The target is a DUF3630 domain-containing protein from Alteromonadaceae, or possibly one domain of it. Its binding site is formed mostly by loops and neighbouring strands, where hydrophobic side chains lie among charged ones.

Target sequence: MQQLTLTTIARNWVCEPNVIRWTGTMPATQQQAVGLCHNIAKVLNARQGESDWGADRLQVRLSADDFEVVLNVEWLCEAVWLEPVGASSALLSKSQMIQNVHQRLLQVLEEADL

Starting binder, a 76-residue minibinder: GEEELERAVERVAAIRGPPPMALFGGFSKEELRQLIEALSELEEIIDAMIAEGQPRLKMQAQAVRNLKAYFEEQLQ

Modelled complex:
């Protein structure tokens, strides 16, 4: 796994109250979108669910012990974001899941500075 | 150009909402007609920009066509 590619992915996010928004380049092809989703899952150390292709969005569930999110790629508005999903677990709020994902991204950046 | 593209995208978002809140259904027939009109304008702008050498917009163009067809089906 190339650390440089994962570091580049880890630095391109803005954490907002309800979502974590991608600030990097929009994937230009389906293959690039699939690759981006795969690399985001690797950065987050998350299990990647099935891809769900809609009219203008690709949606992929990413799961870990401390968060469950949907990764959205939407071409109409050229947006990519992570959105927490309601889990059956009462121990994790959506706000806490956003913070857990954000901390994971920061951790990847810290490890890359070595 | 880029200003026209941004305004056309905003017109669509004004009707169905911006991400992540964008809706795919529940529109009146009047709203559907407005969406289809806005998507048609957006399609023309994107196609012109692709013809001028911006091929990375091809996925956006396809998304516009898919959404237009999707909303046209709801109008029928």
């Amino acid at each position: 796994m190339q650390q440089l590619t994962l570091t580049t992915i880890a630095r391109n996010w803005v954490c907002e109250p309800n979502v974590i928004r991608w600030t990097g380049t929009m994937p230009a092809t389906q293959q690039q979108a699939v690759g981006l989703c795969h690399n985001i899952a690797k950065v987050l150390n998350a299990r990647q669910g099935e891809s769900d292709w809609g009219a203008d969005r690709l949606q992929v569930r990413l799961s870990a012990d401390d968060f469950e999110v949907v990764l959205n790629v939407e071409w109409l508005c050229e947006a990519v974001w992570l959105e927490p999903v309601g889990a059956s677990s009462a121990l994790l709020s959506k706000s806490q899941m956003i913070q857990n994902v954000h901390q994971r991204l920061l951790q990847v950046l810290e490890e890359a500075d070595l | 150009g880029e200003e026209e593209l941004e305004r056309a995208v905003e017109r669509v978002a004004a009707i169905r909402g911006p991400p992540p809140m964008a809706l795919f259904g529940g529109f009146s027939k009047e709203e559907l007609r407005q969406l289809i009109e806005a998507l048609s304008e957006l399609e023309e702008i994107i196609d012109a920009m692709i013809a001028e050498g911006q091929p990375r917009l091809k996925m956006q163009a396809q998304a516009v066509r898919n959404l237009k067809a999707y909303f046209e089906e709801q109008l029928q």

On the target, one loop carries Ala55 and Asp56, another includes Trp75 through Glu78, and the strands supply Val19, Arg57, Glu74, Ala79 and Trp81. The binder meets this surface with its first helix, the loop that follows, and its third helix. All structures and outcomes described here come from computation, and none has been checked by experiment.

The predicted affinity conferred by changing glutamine 60 to lysine exceeds that of the starting design. In the binder's third helix, Gln60 hydrogen-bonds to the backbone of target Leu76 and lies against that residue and Glu78. Lysine bonds to the backbones of target Trp75 and Leu76 and forms a salt bridge with Glu78. A positive charge on a flexible stem probably suits this acidic loop. The substitution is carried forward into the running best.

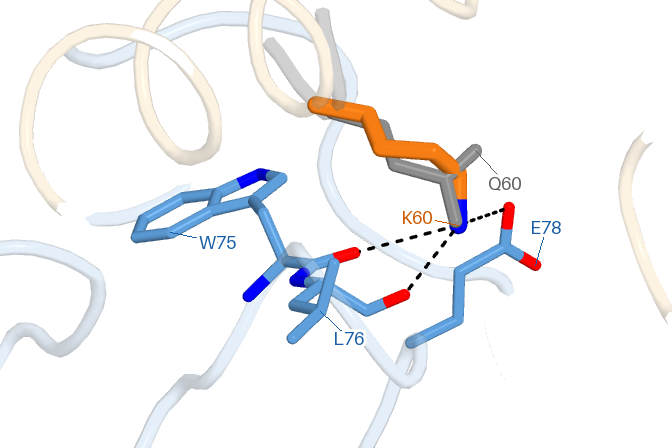
Glutamine 60 to lysine, with the old side chain in gray, the new one in orange, and target Trp75, Leu76 and Glu78 in blue. These views use one predicted model apiece and draw its polar contacts as dashes; some don't hold up in repeat predictions, and the text doesn't count them.

Binding by the methionine 59 to histidine variant is predicted to fall far behind that of the running best. Met59, also in the third helix, rests against target Thr29, Gln30 and Trp75. The variant cannot be placed reliably on the target, so its contacts are unknown. A rigid, polar ring may be a poor substitute for a flexible, nonpolar chain.

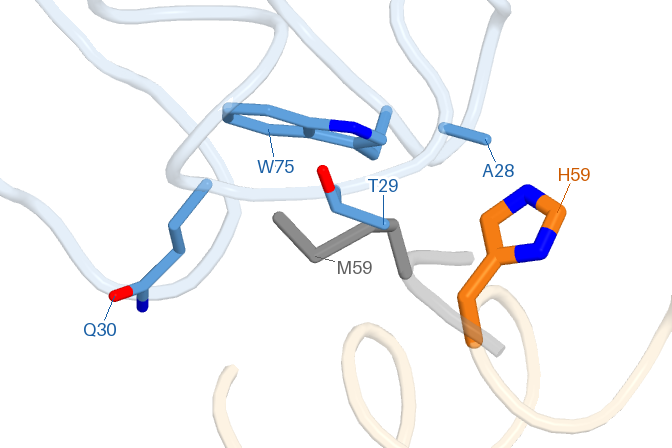
Methionine 59 to histidine, near target Ala28, Thr29, Gln30 and Trp75.

Together, the phenylalanine 24 to methionine and methionine 59 to arginine substitutions sharply reduce modelled affinity. Phe24, in the binder's loop, lies against target Asp56 and Arg57. This candidate removes that ring while putting a charge where Met59 meets target Trp75, and no dependable complex emerges. Either change, or both, could be responsible.

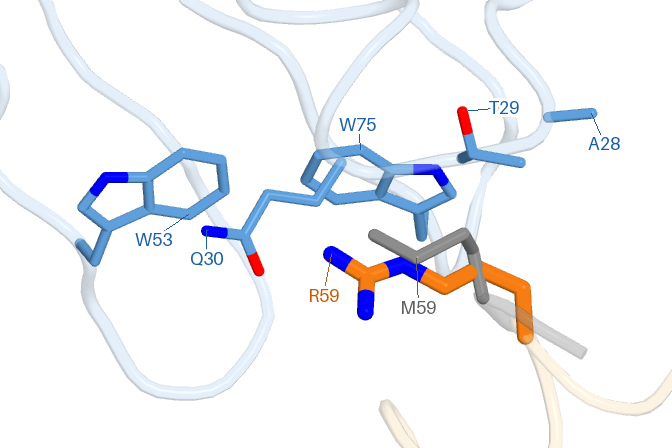
Methionine 59 to arginine, with target Thr29, Gln30, Trp53 and Trp75.

For the binder carrying proline 20 to isoleucine, the computed association is favored over the running best. Both side chains reach from the binder's loop to target Val19 and Trp81, but with isoleucine the neighbouring binder Pro19 gains a backbone hydrogen bond to target Arg57. Isoleucine may cover the hydrophobic patch better while letting the loop settle. Ile20 joins Lys60 in the running best.

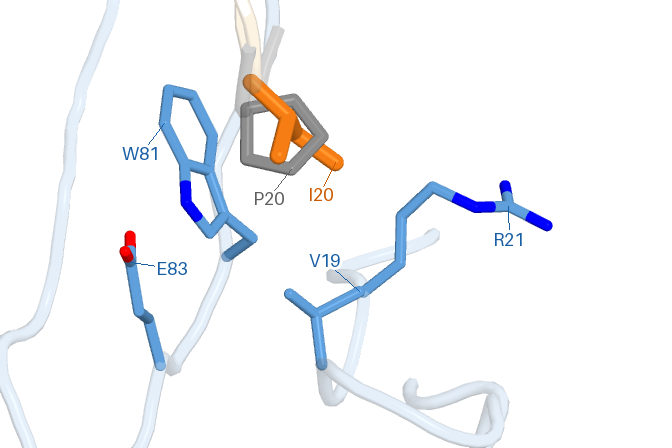
Proline 20 to isoleucine, beside target Val19, Arg21, Trp81 and Glu83.

The affinity expected from changing isoleucine 20 to alanine trails that of the running best. Alanine still touches target Trp81 but loses target Val19, which suggests that a methyl group is too small to span the patch.

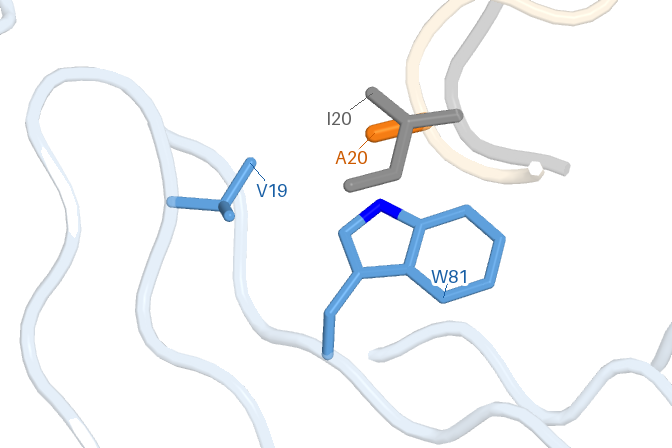
Isoleucine 20 to alanine, with target Val19 and Trp81.

Modelled binding by the lysine 60 to phenylalanine variant is far weaker than that of the running best. Its position on the target is uncertain, but phenylalanine can supply neither the salt bridge to target Glu78 nor side-chain hydrogen bonds to the nearby backbone. Although target Trp75 and Leu76 are hydrophobic, what they offer this position appears to be mainly their polar backbone.

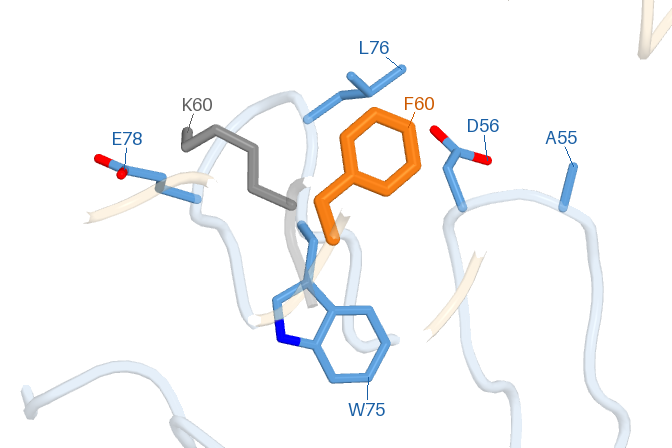
Lysine 60 to phenylalanine, near target Asp56, Trp75, Leu76 and Glu78.

The paired substitutions proline 19 to leucine and asparagine 66 to serine greatly reduce predicted affinity. In the running best, binder Pro19 nestles among target Glu74, Cys77, Ala79 and Trp81, while Asn66 in the third helix hydrogen-bonds to the backbone of target Ala55. The candidate has no trustworthy bound structure, and the loss cannot be apportioned between its substitutions.

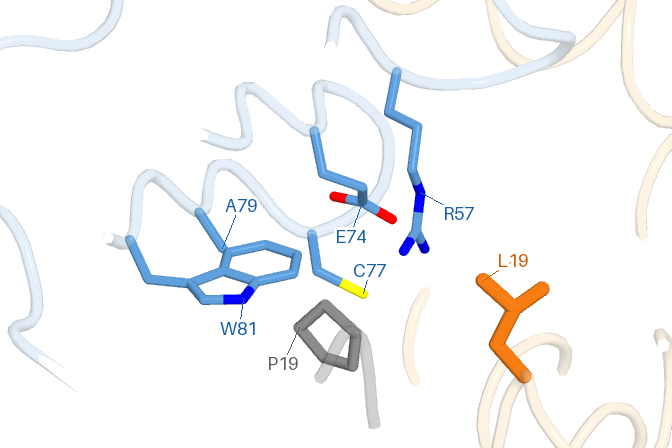
Proline 19 to leucine, with the variant overlaid on the earlier design's pose beside target Arg57, Glu74, Cys77, Ala79 and Trp81.

For the binder carrying proline 19 to isoleucine, predicted association is strongly disfavored relative to the running best. No convincing arrangement replaces the fit of proline against target Cys77, Trp81 and their neighbours. The compact ring may both fit this spot and hold the binder's backbone ready to bond with target Arg57. A replacement that helps at position 20 thus fails just one residue away.

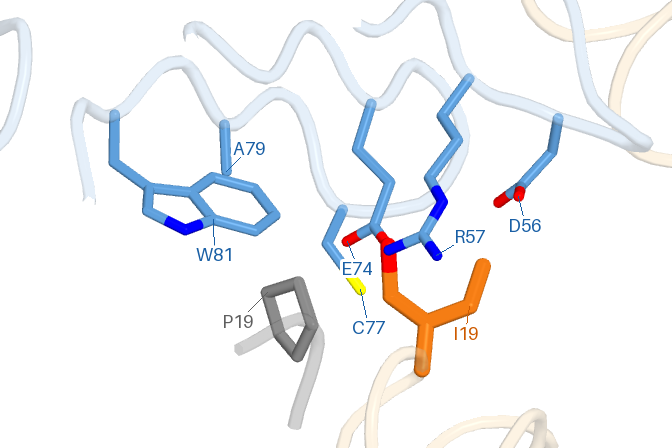
Proline 19 to isoleucine, among target Arg57, Glu74, Cys77, Ala79 and Trp81.

The computed affinity conferred by leucine 57 to lysine roughly equals that of the running best. Either side chain at this third-helix position only grazes target Glu78, so the added charge finds no salt bridge. Binder Arg56 gains a hydrogen bond to the backbone of target Met26 and a contact with target Ala28, without evident benefit. The running best keeps Leu57.

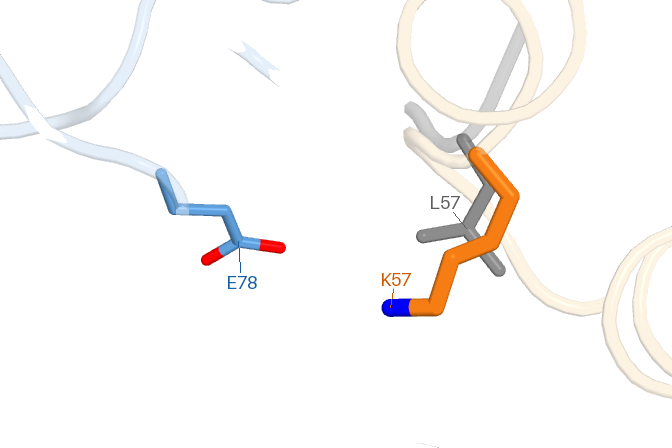
Leucine 57 to lysine, with target Glu78.

Binding by the asparagine 66 to isoleucine variant is expected to trail that of the running best by a wide margin. Isoleucine lacks the amide that bonds to the backbone of target Ala55, and its branched shape may also crowd that loop. The modelled complex is too uncertain to confirm this.

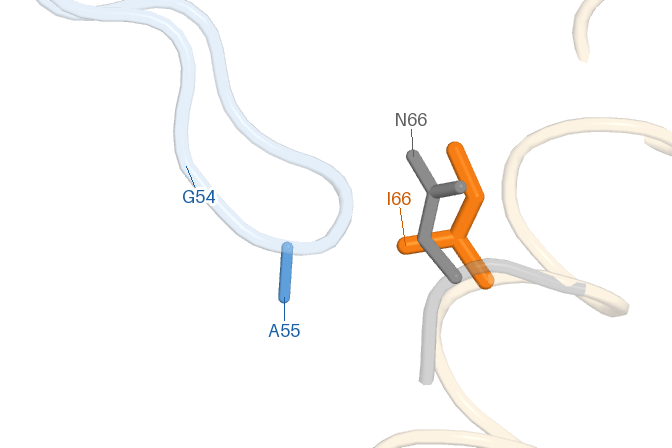
Asparagine 66 to isoleucine, beside target Gly54 and Ala55.

The arginine 16 to lysine substitution severely reduces predicted affinity. From the binder's first helix, Arg16 forms a salt bridge with target Asp56, despite the like charge of target Arg57 nearby. Lysine preserves the charge yet yields no reliable binding geometry, suggesting that arginine's reach or its broad, hydrogen-bonding guanidinium group matters too.

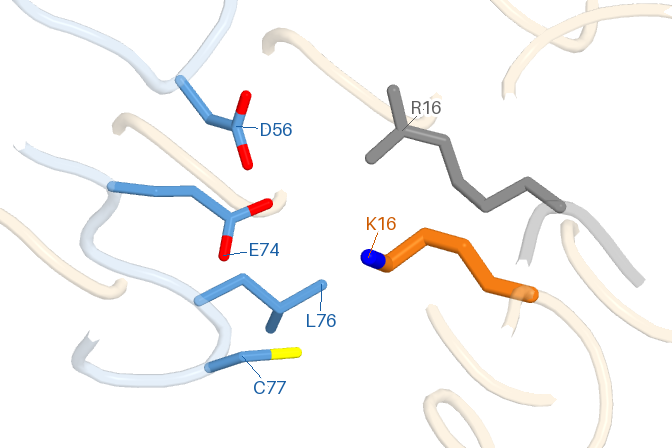
Arginine 16 to lysine, near target Asp56, Glu74, Leu76 and Cys77.

For the binder carrying leucine 67 to isoleucine, modelled association is heavily disfavored relative to the running best. Leu67, in the third helix, leans on target Asp56, whereas the contacts of isoleucine cannot be established. The side chains are equal in size, so shape is the likely issue: isoleucine branches closer to the backbone and is less suited to a helix.

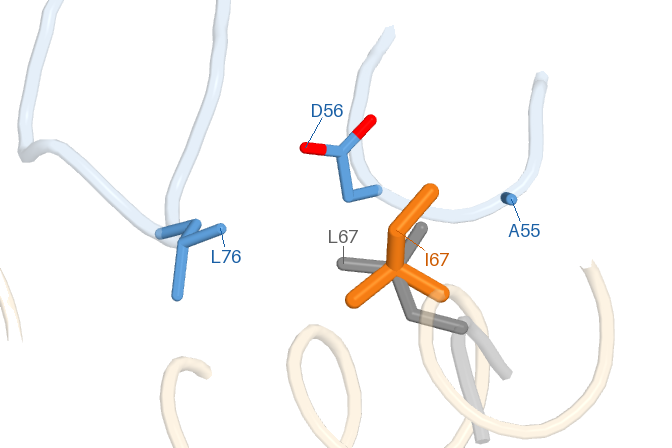
Leucine 67 to isoleucine, with target Ala55, Asp56 and Leu76.

The affinity predicted for valine 64 to phenylalanine lies far below that of the running best. Val64, in the third helix, only brushes target Leu76, and the larger residue leaves the binder without a credible placement. A light contact need not mean spare room, and the ring may crowd either the interface or the binder's own core.

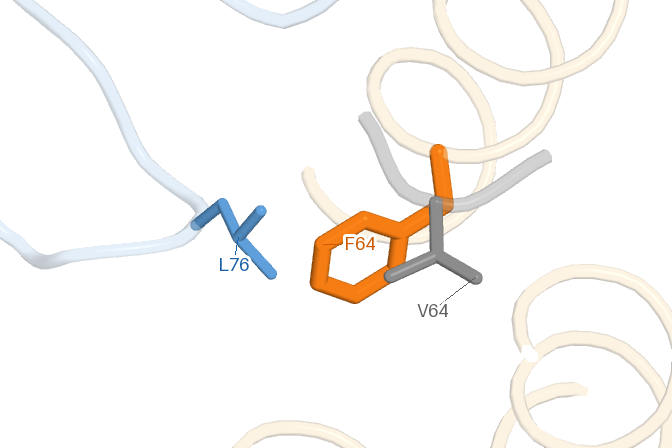
Valine 64 to phenylalanine, beside target Leu76.

Computed binding by the leucine 67 to glutamate variant falls far short of the running best. No dependable structure shows the new contacts, but an acid would replace the nonpolar side chain next to target Asp56. Charge repulsion could then add to the loss of leucine's shape.

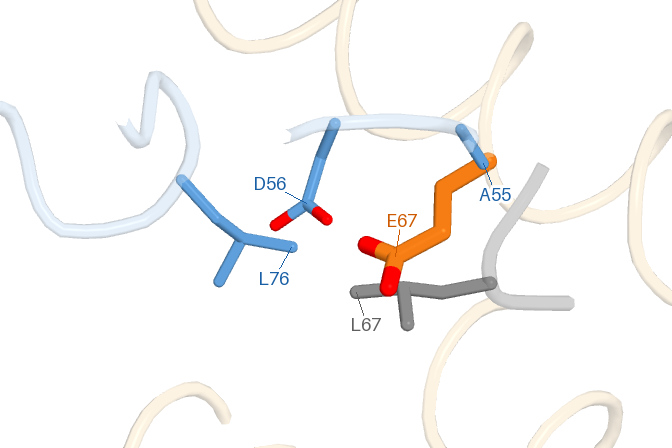
Leucine 67 to glutamate, near target Ala55, Asp56 and Leu76.

The arginine 16 to asparagine substitution greatly lowers expected affinity. Short and neutral, asparagine cannot reproduce the salt bridge to target Asp56, and the bound arrangement is unresolved. Taken with the lysine result, this points to a need for arginine's geometry as well as its charge.

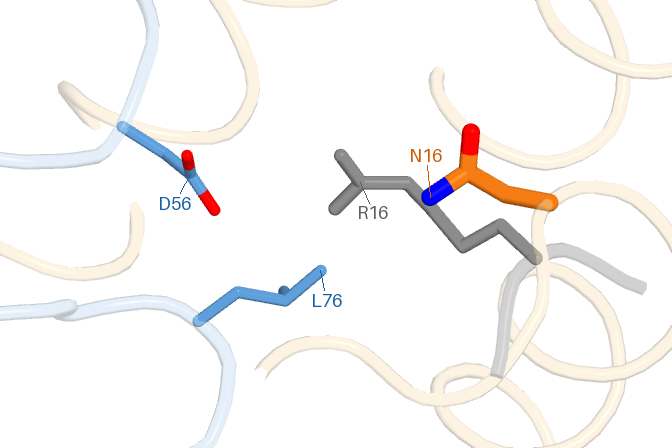
Arginine 16 to asparagine, with target Asp56 and Leu76.

For the binder carrying alanine 63 to valine, computed association is much less favorable than for the running best. Ala63 sets its methyl group against target Asp56 from the third helix. Valine gives no well-defined complex, plausibly because its extra bulk keeps the helix from approaching the target loop.

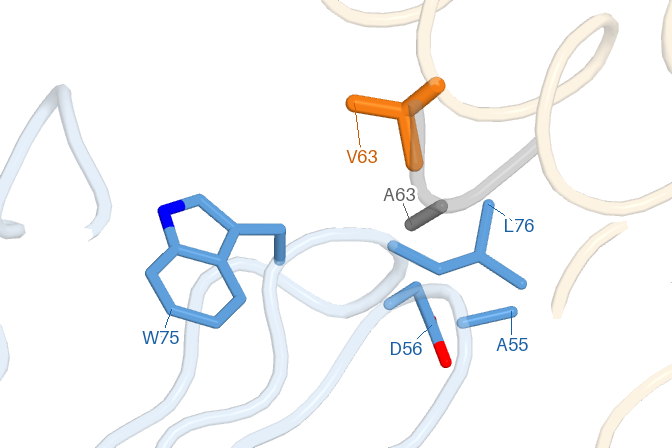
Alanine 63 to valine, among target Ala55, Asp56, Trp75 and Leu76.

The predicted affinity conferred by leucine 23 to lysine together with tyrosine 70 to leucine far exceeds that of the running best. Position 23 lies in the binder's loop and position 70 in its third helix. Neither keeps a consistent contact with the target before or after, so the contacts do not explain the gain. An effect on the binder's own fold is possible, but neither substitution can be credited alone. Both are carried forward.

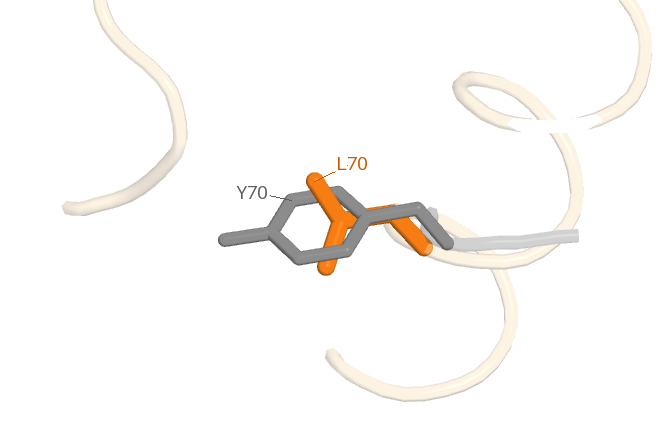
Tyrosine 70 to leucine, with no target residue close enough to be drawn.

Binding by the isoleucine 20 to proline variant is modelled as far weaker than that of the new running best. Proline keeps contact with target Trp81 but loses target Val19, and the backbone hydrogen bond from binder Pro19 to target Arg57 disappears. Binder Arg16 is also no longer close to that arginine, though any relief of repulsion evidently fails to compensate. This supports the idea that isoleucine both covers the patch and helps position the loop.

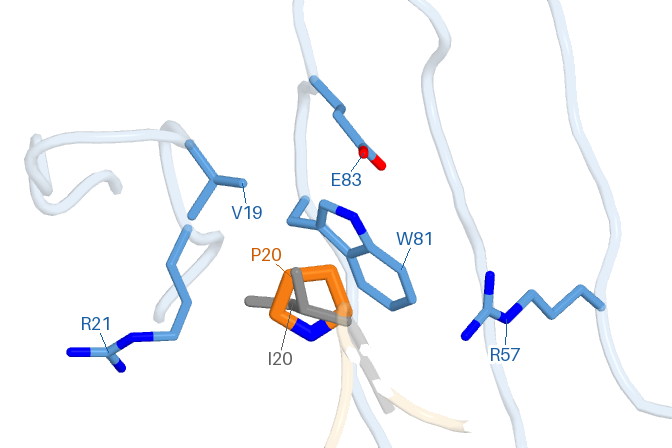
Isoleucine 20 to proline, near target Val19, Arg21, Arg57 and Trp81.

For the binder carrying asparagine 66 to alanine, predicted association is disfavored relative to the running best. Alanine still touches target Ala55 but gives up the hydrogen bond to its backbone, which probably accounts for the decline. The binder keeps Asn66.

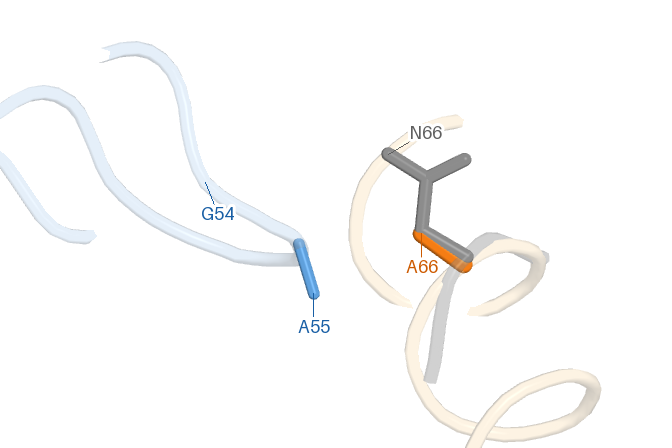
Asparagine 66 to alanine, with target Gly54 and Ala55.

The best design overall combines glutamine 60 to lysine, proline 20 to isoleucine, leucine 23 to lysine and tyrosine 70 to leucine. Its predicted binding is far better than that of the starting design, and its interface is modelled with confidence.

Final binder sequence: GEEELERAVERVAAIRGPPIMAKFGGFSKEELRQLIEALSELEEIIDAMIAEGQPRLKMKAQAVRNLKALFEEQLQ

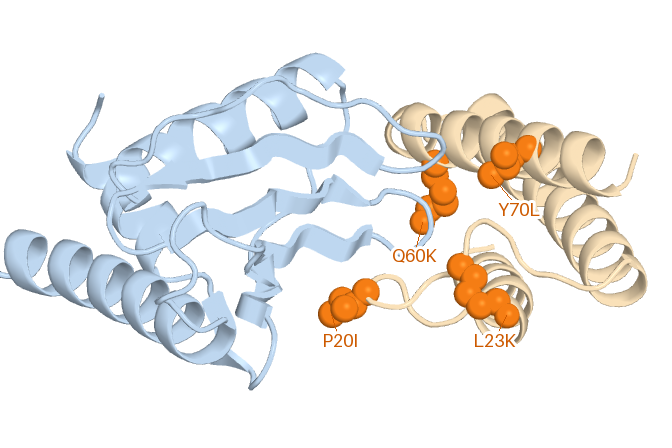
The whole final complex, with the target in pale blue, the binder in pale orange, and side chains that differ from the start as orange spheres.

Against this target, the predictions favor a binder loop that covers the hydrophobic patch around target Trp81. Binder Pro19 supplies a compact ring and a backbone hydrogen bond to target Arg57, while binder Ile20 extends to target Val19 and fares better than proline or alanine. They also favor specific polar partners for the target's loops: binder Arg16 for target Asp56, binder Lys60 for target Glu78 and the nearby backbone, and binder Asn66 for the backbone of target Ala55.

Along the third helix, the preferred nonpolar side chains are flexible Met59, small Ala63 and Val64, and Leu67. Binder Lys23 and Leu70 are favored as a pair, despite lacking steady contact with the target. The final interface also places binder Val9 and Val12 against target Leu76, binder Phe24 against target Asp56 and Arg57, and binder Arg56 in a salt bridge with target Glu78, though no candidate tests these individually.

In the binder, the predictions argue against extra bulk at positions 63 and 64, an acid at 67, histidine at 59, and nonpolar replacements at 60 or 66. Even conservative exchanges, such as arginine 16 to lysine or leucine 67 to isoleucine, carry large predicted costs, so side-chain shape deserves as much attention as charge and hydrophobicity.